Client: The target is cell division protein ZapA from Granulicatella: MSQKKQRYRANIAGKTYTILGTKSHQHMHSVIKLLNEQWNELSEVAKECSNEEKAILLAINAVSLQLEKQEQLMMLEEENQQLKKNVPHHRGSKRQSIALERKEQFEKQFAEQEDLWRK

The starting minibinder is: PPEFPDDFPRLVADDEEEQRARAEAERRAEELFEELRPHLERYGPELAESVYNTLLAALFIAALDRLRRQ

Modelled complex:
């Protein structure tokens, strides 16, 4: 199935950009809304950061979340394979706890970097 | 514009100045990505490509912002 390319006009941090992609307008609207919410929160915390520094911090947060979600996916894929080999049991809470701990570690790293940018 | 190899949305560069800014952002994104590449291998190529495109988008939007301030 071929995917149609679309042009989206997005207002990001008060400026208009044109984005080319294959996502639905509803998806892009949600993305831009969330991005602007994050930008506003970052601007309140890091008032002395340049726009470039804020963009990089948002990218760091997005990459951190991508890694966390990929690890969660890999752990769930492993659990699924184990269930396919054996008679199913309740999933162990230990794996869920490990995923939560890793998420908290990534979030702490991002918050600590925001503190470094305050000066 | 030509088809993209993935689903990642991309900012449009309309004139020569913006296209030059994109090329510079691509160079910087590649430099940052190469530092991350060894740490990303365990997650697979799709995540690595997503990471690269995220870095590029941030660097390019910052470059566009600078051009529009002047």
């Amino acid at each position: 199935m071929s995917q149609k390319k679309q042009r989206y006009r997005a207002n990001i941090a008060g400026k208009t950009y044109t984005i080319l992609g294959t996502k639905s307008h509803q998806h892009m609207h949600s993305v831009i809304k969330l991005l602007n919410e994050q930008w506003n929160e970052l601007s309140e915390v890091a008032k002395e950061c340049s726009n470039e520094e804020k963009a990089i911090l948002l990218a760091i947060n997005a990459v951190s979340l991508q890694l966390e979600k990929q690890e969660q996916l890999m752990m769930l894929e492993e659990e699924n394979q184990q269930l396919k080999k054996n008679v199913p049991h309740h999933r162990g809470s230990k794996r869920q706890s490990i995923a939560l701990e890793r998420k908290e570690q990534f979030e702490k790293q991002f918050a600590e970097q925001e503190d470094l940018w305050r000066k | 514009p030509p088809e993209f190899p993935d689903d990642f949305p991309r900012l449009v560069a309309d004139d020569e100045e913006e296209q030059r800014a994109r090329a510079e952002a691509e160079r910087r994104a590649e430099e940052l990505f190469e530092e991350l590449r060894p740490h990303l291998e365990r997650y697979g190529p799709e995540l690595a490509e997503s990471v690269y495109n995220t870095l590029l988008a941030a660097l390019f939007i910052a470059a566009l912002d600078r051009l529009r301030r002047q």

Consultant: The structures here are computed, so every effect on binding is a prediction rather than a measurement.

Client: What does V51R do to the binder?

Consultant: The predicted effect is strongly negative. V51, in the binder's second helix, rests against the target's V63, and with arginine there the complex has no reliable pose. A long, charged side chain probably fits poorly where two small hydrophobic groups meet. The starting design remains the running best.

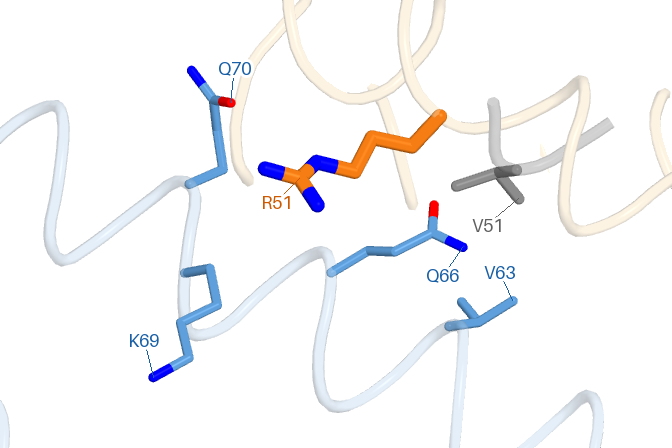
V51R overlaid on the earlier pose near target V63, Q66, K69 and Q70, with the old side chain gray, the new one orange and target residues blue. These views use one predicted model apiece and draw its polar contacts as dashes; the text follows the consensus of the predictions, so the two can differ.

Client: How does F4Y compare?

Consultant: Its predicted effect is neutral. Position 4 lies in the binder's opening loop, and neither phenylalanine nor tyrosine keeps a steady contact with the target. The added hydroxyl seems to find no partner there, and F4 stays.

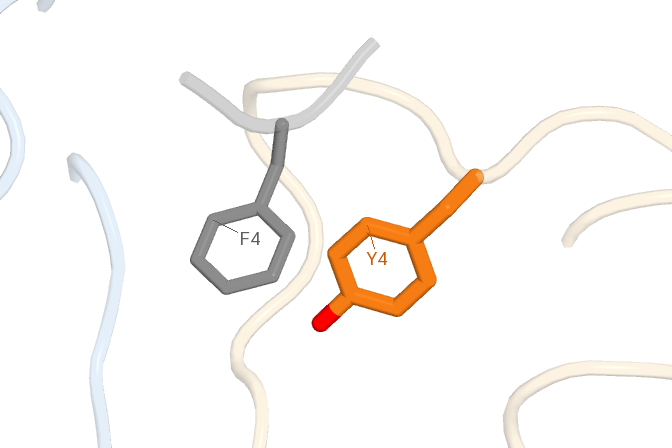
F4Y, with the old binder overlaid on the new pose and no target residue close enough to draw.

Client: And S50Q?

Consultant: This candidate has a negative predicted effect. Binder S50, in the second helix, hydrogen bonds to target Q66, whereas the glutamine version cannot be placed with confidence. Glutamine can form hydrogen bonds too, but it may be too long for a spacing that suits serine.

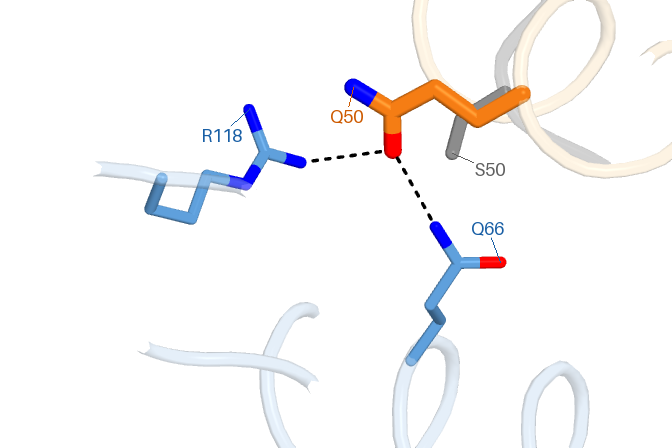
S50Q with target Q66 and R118.

Client: What happens with V12W?

Consultant: The predicted effect is negative. V12 belongs to a binder loop that runs along a target strand, hydrogen bonding backbone to backbone with T18 while also nestling against that residue. Tryptophan leaves the binding arrangement uncertain. Valine favors an extended backbone, and a bulky ring may disturb that close pairing.

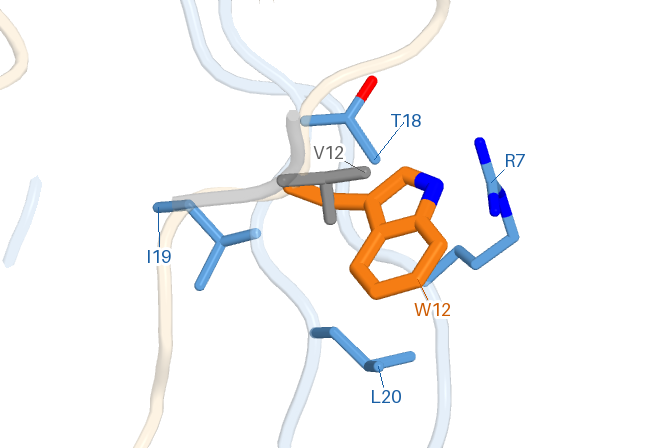
V12W beside target R7, T18, I19 and L20.

Client: What about P5A?

Consultant: It comes out neutral in the prediction. This position in the binder's opening loop has no lasting contact with the target as either proline or alanine. Proline's rigidity appears to matter little here, and the running best is unchanged.

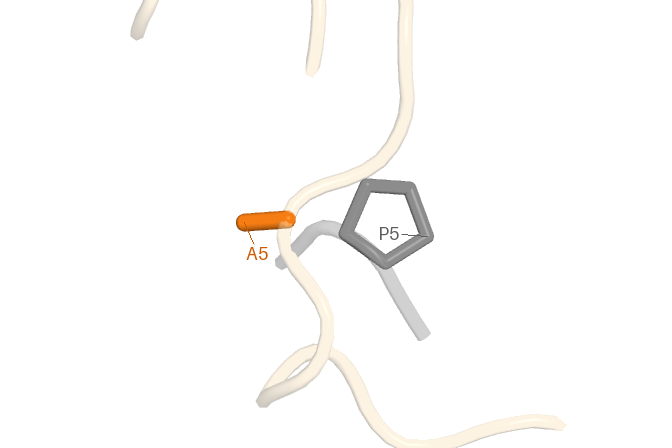
P5A, with no target residue near enough to show.

Client: How does A62M fare?

Consultant: Here the predicted effect is negative. A62, in the binder's second helix, sits against target E52, and the methionine candidate has no dependable pose. Alanine lets helices approach closely, so a longer side chain may simply lack room.

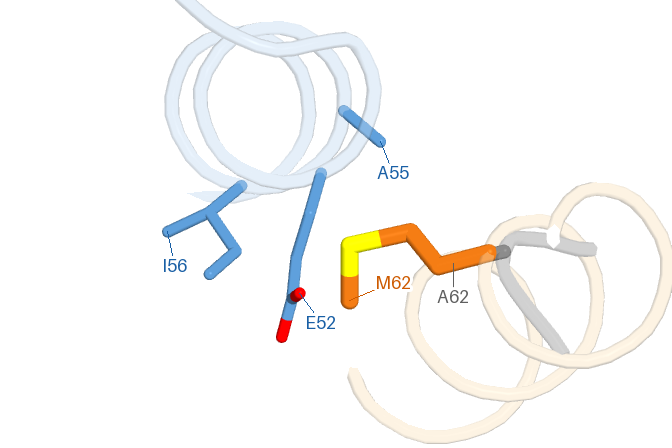
A62M with target E52, A55 and I56.

Client: What is the outcome for L11Q?

Consultant: A strongly negative effect is predicted. The binder's loop residue L11 lies against Y17 and I19 on the target strand, and with glutamine the placement of the binder becomes uncertain. That aromatic and aliphatic surface likely suits leucine's branched hydrocarbon, while offering a polar amide little in return for shedding its water.

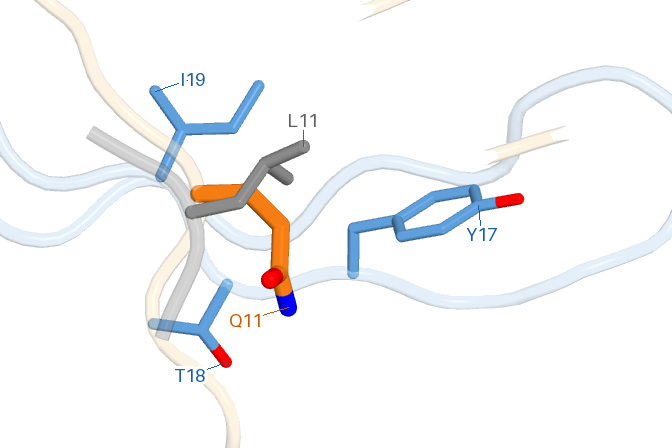
L11Q beside target Y17, T18 and I19.

Client: And L47A?

Consultant: The predicted effect of that mutation is negative. From the binder's second helix, L47 reaches Q66, L67 and Q70 on a target helix. The alanine version yields no trustworthy pose, plausibly because a methyl group cannot cover the surface that leucine does.

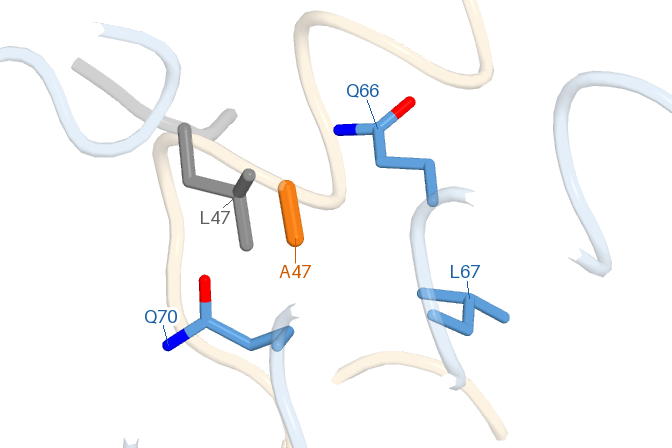
L47A with target Q66, L67 and Q70.

Client: What does V12E do?

Consultant: Its predicted effect is negative. As with tryptophan, no reliable arrangement emerges to replace the pairing of binder V12 with target T18. Since both a large aromatic and a flexible acid fall short, valine's compact, beta-branched shape may be what this stretch needs.

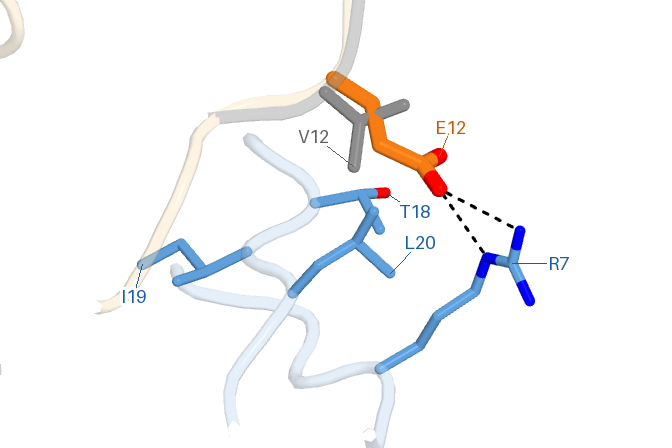
V12E beside target R7, T18, I19 and L20.

Client: How about D14E?

Consultant: The predicted effect is positive. In the binder's loop, D14 has no steady target contact, while the longer glutamate just grazes T18. Elsewhere, binder D65 gains a backbone hydrogen bond with target K15. Extra reach with the same charge may help the loop settle along the strand, though such modest changes explain the gain only partly. This candidate becomes the running best, and the following mutations are made on it.

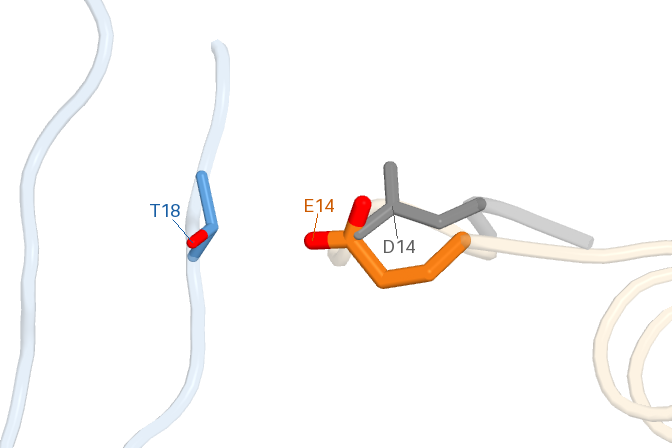
D14E with target T18.

Client: What comes of L11M?

Consultant: Against the new running best, the predicted effect is negative. Methionine keeps leucine's contact with target Y17 but loses I19. Binder I61 also leaves target I12, and the hydrogen bonds from binder D65 and R68 to target K15 and T16 disappear. Binder D7 gains a backbone hydrogen bond with target T22, and binder E14 a salt bridge with target R7, without making up the difference. Taken with L11Q, this suggests that leucine's shape matters as well as its hydrophobicity.

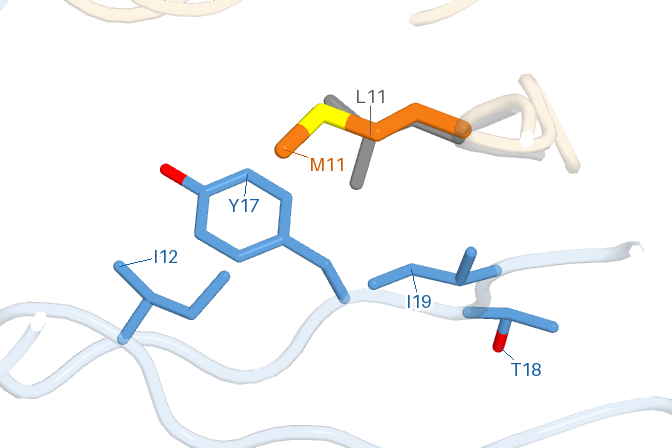
L11M with target I12, Y17, T18 and I19.

Client: And P9L?

Consultant: For this candidate the predicted effect is negative. P9, in the binder's loop, touches target M28. Leucine keeps that contact and adds I19 and K23, and the salt bridge from binder E14 to target R7 appears. However, binder Y43, L59 and I61 lose their respective contacts with target M74, I56 and I12. A larger, less rigid residue may shift the whole binder, improving local packing at the expense of the helices.

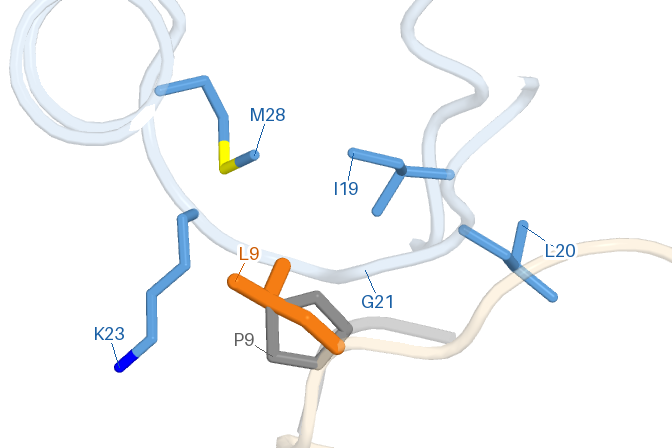
P9L among target I19, L20, G21, K23 and M28.

Client: What does E18Q change?

Consultant: The effect is predicted to be negative. Neither side chain at this position in the binder's first helix holds a steady target contact, so direct contacts do not explain the result. Elsewhere, binder I61 parts from target I12, and binder D65 loses its backbone hydrogen bond with target K15. Removing the charge may act indirectly. E18 stays.

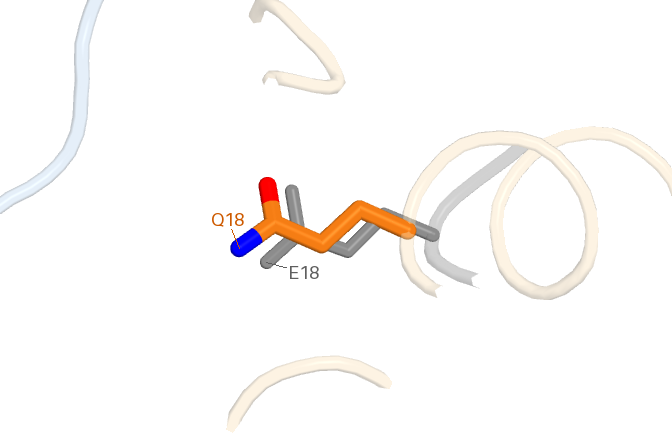
E18Q, with no target residue within drawing range.

Client: How does V51A turn out?

Consultant: Negative is the predicted effect. Alanine still meets target V63, as valine does, but presumably fills the space less completely. With arginine also disfavored, binder position 51 seems to need a nonpolar side chain of about valine's size.

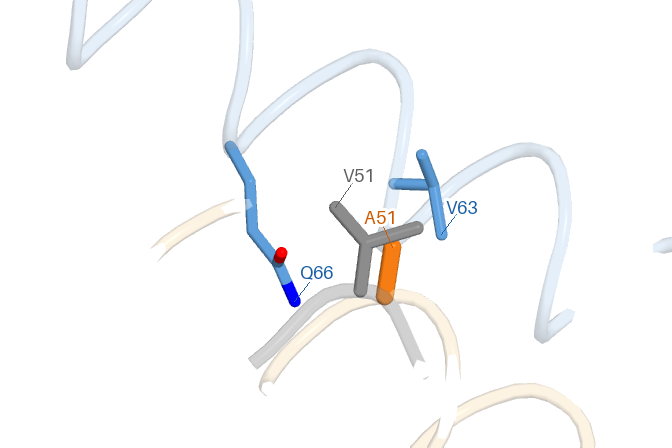
V51A with target V63 and Q66.

Client: What about L64D?

Consultant: This mutation has a positive predicted effect. L64, in the binder's second helix, leans on target Y17. Aspartate keeps that contact, hydrogen bonds to the tyrosine and forms a salt bridge with target K15. Around it, binder E14 pairs with target R7, binder E18 pairs with K15, and binder F60 settles against Y17. In exchange, binder D65 gives up its salt bridge and backbone hydrogen bond with K15, and binder R66 its salt bridge with target E52.

A short acid probably suits this spot because it can engage both the lysine's charge and the tyrosine's hydroxyl, which leucine cannot do. The running best now carries D14E and L64D.

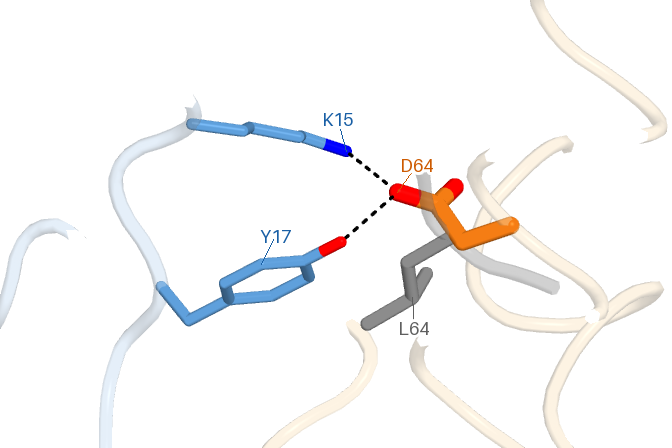
L64D with target K15 and Y17.

Client: And D6E?

Consultant: The predicted effect is neutral. In the binder's opening loop, D6 rests against target K5, while glutamate makes a backbone hydrogen bond with it. Trading one contact for another at the same charge seems to change little, so D6 is retained.

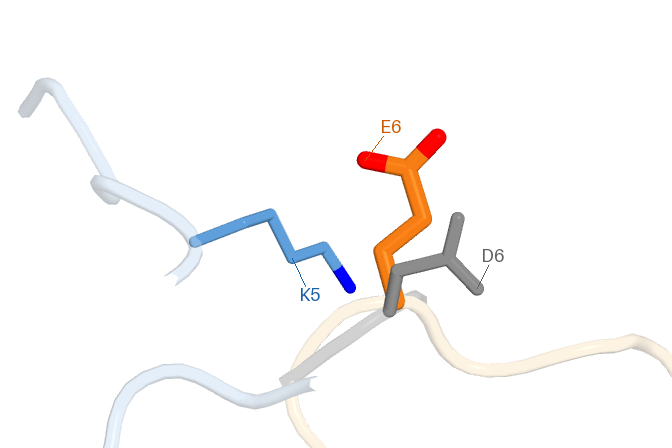
D6E with target K5.

Client: What happens with R28K?

Consultant: The predicted effect is negative, and by a large margin. R28, in the binder's first helix, forms a salt bridge with target E52, and the lysine candidate has no credible pose. The charge is the same, so arginine's longer reach and its flat guanidinium group, which can grip both carboxylate oxygens, are the likely difference.

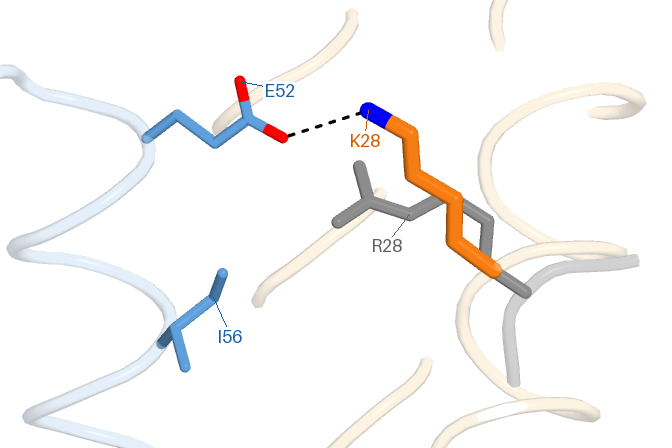
R28K with target E52 and I56.

Client: How does I61F fare?

Consultant: A positive effect is predicted. I61, in the binder's second helix, contacts target I12 and Y17. Phenylalanine keeps Y17 and exchanges I12 for A13, W39 and A55. Binder D64 no longer presses against Y17, though their hydrogen bond remains. The ring appears to fill a largely hydrophobic hollow between the target's strand and helices more fully than isoleucine does. This candidate becomes the running best.

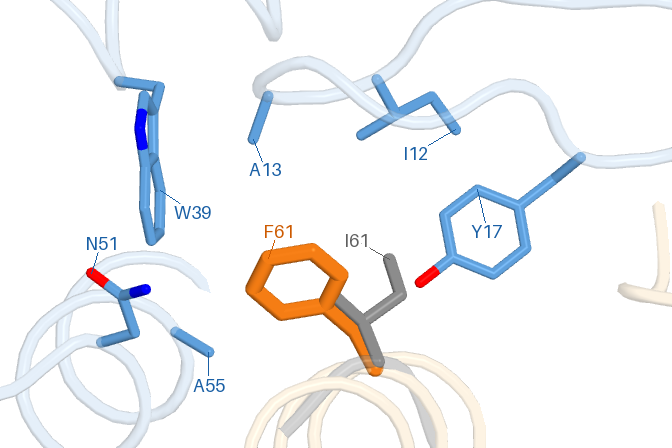
I61F among target I12, A13, Y17, W39, N51 and A55.

Client: Which design is best overall?

Consultant: The one combining D14E, L64D and I61F. It is predicted to be far better than the starting design, and its interface is modeled with confidence.

Its sequence is: PPEFPDDFPRLVAEDEEEQRARAEAERRAEELFEELRPHLERYGPELAESVYNTLLAALFFAADDRLRRQ

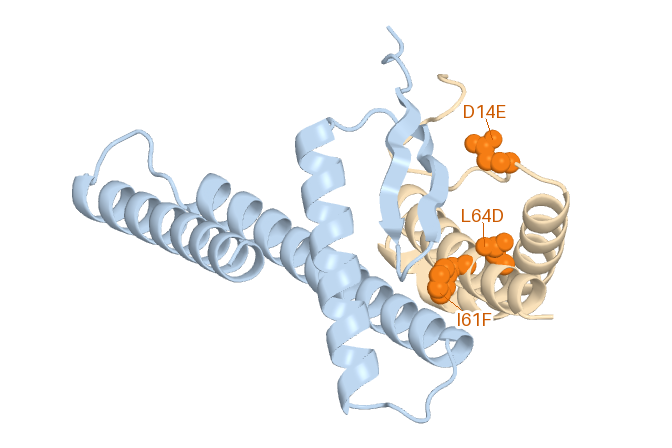
The final complex, with the target pale blue, the binder pale orange and the side chains that differ from the start as orange spheres.

Client: So what does this target want from a binder?

Consultant: The predictions favor a loop paired with the target's strand, together with closely fitted helices. In the loop, binder R10 and V12 make backbone hydrogen bonds with target L20 and T18. The preferred side chains are proline at 9 against target M28, leucine at 11 over target Y17 and I19, and compact valine at 12.

Along the second helix, the predictions favor matching each side chain to its space: leucine at 47 against target L67, serine at 50 for target Q66, valine at 51 against target V63, and alanine at 62 beside target E52. Binder position 61 has room for an aromatic ring reaching target Y17 and W39.

Charged residues look best with a specific partner. Binder R28 pairs with target E52, binder E14 with target R7, and binder E18 and D64 with target K15. Binder R42 and Y43 also engage target E71, though neither is varied here.

The predictions argue against polar or charged groups at binder 11 and 51, extra bulk at 9, 12, 50 and 62, and smaller side chains at 47 and 51. Even conservative swaps such as L11M, E18Q and R28K carry a predicted cost, while the mutations tried at binder positions 4 to 6 make little difference.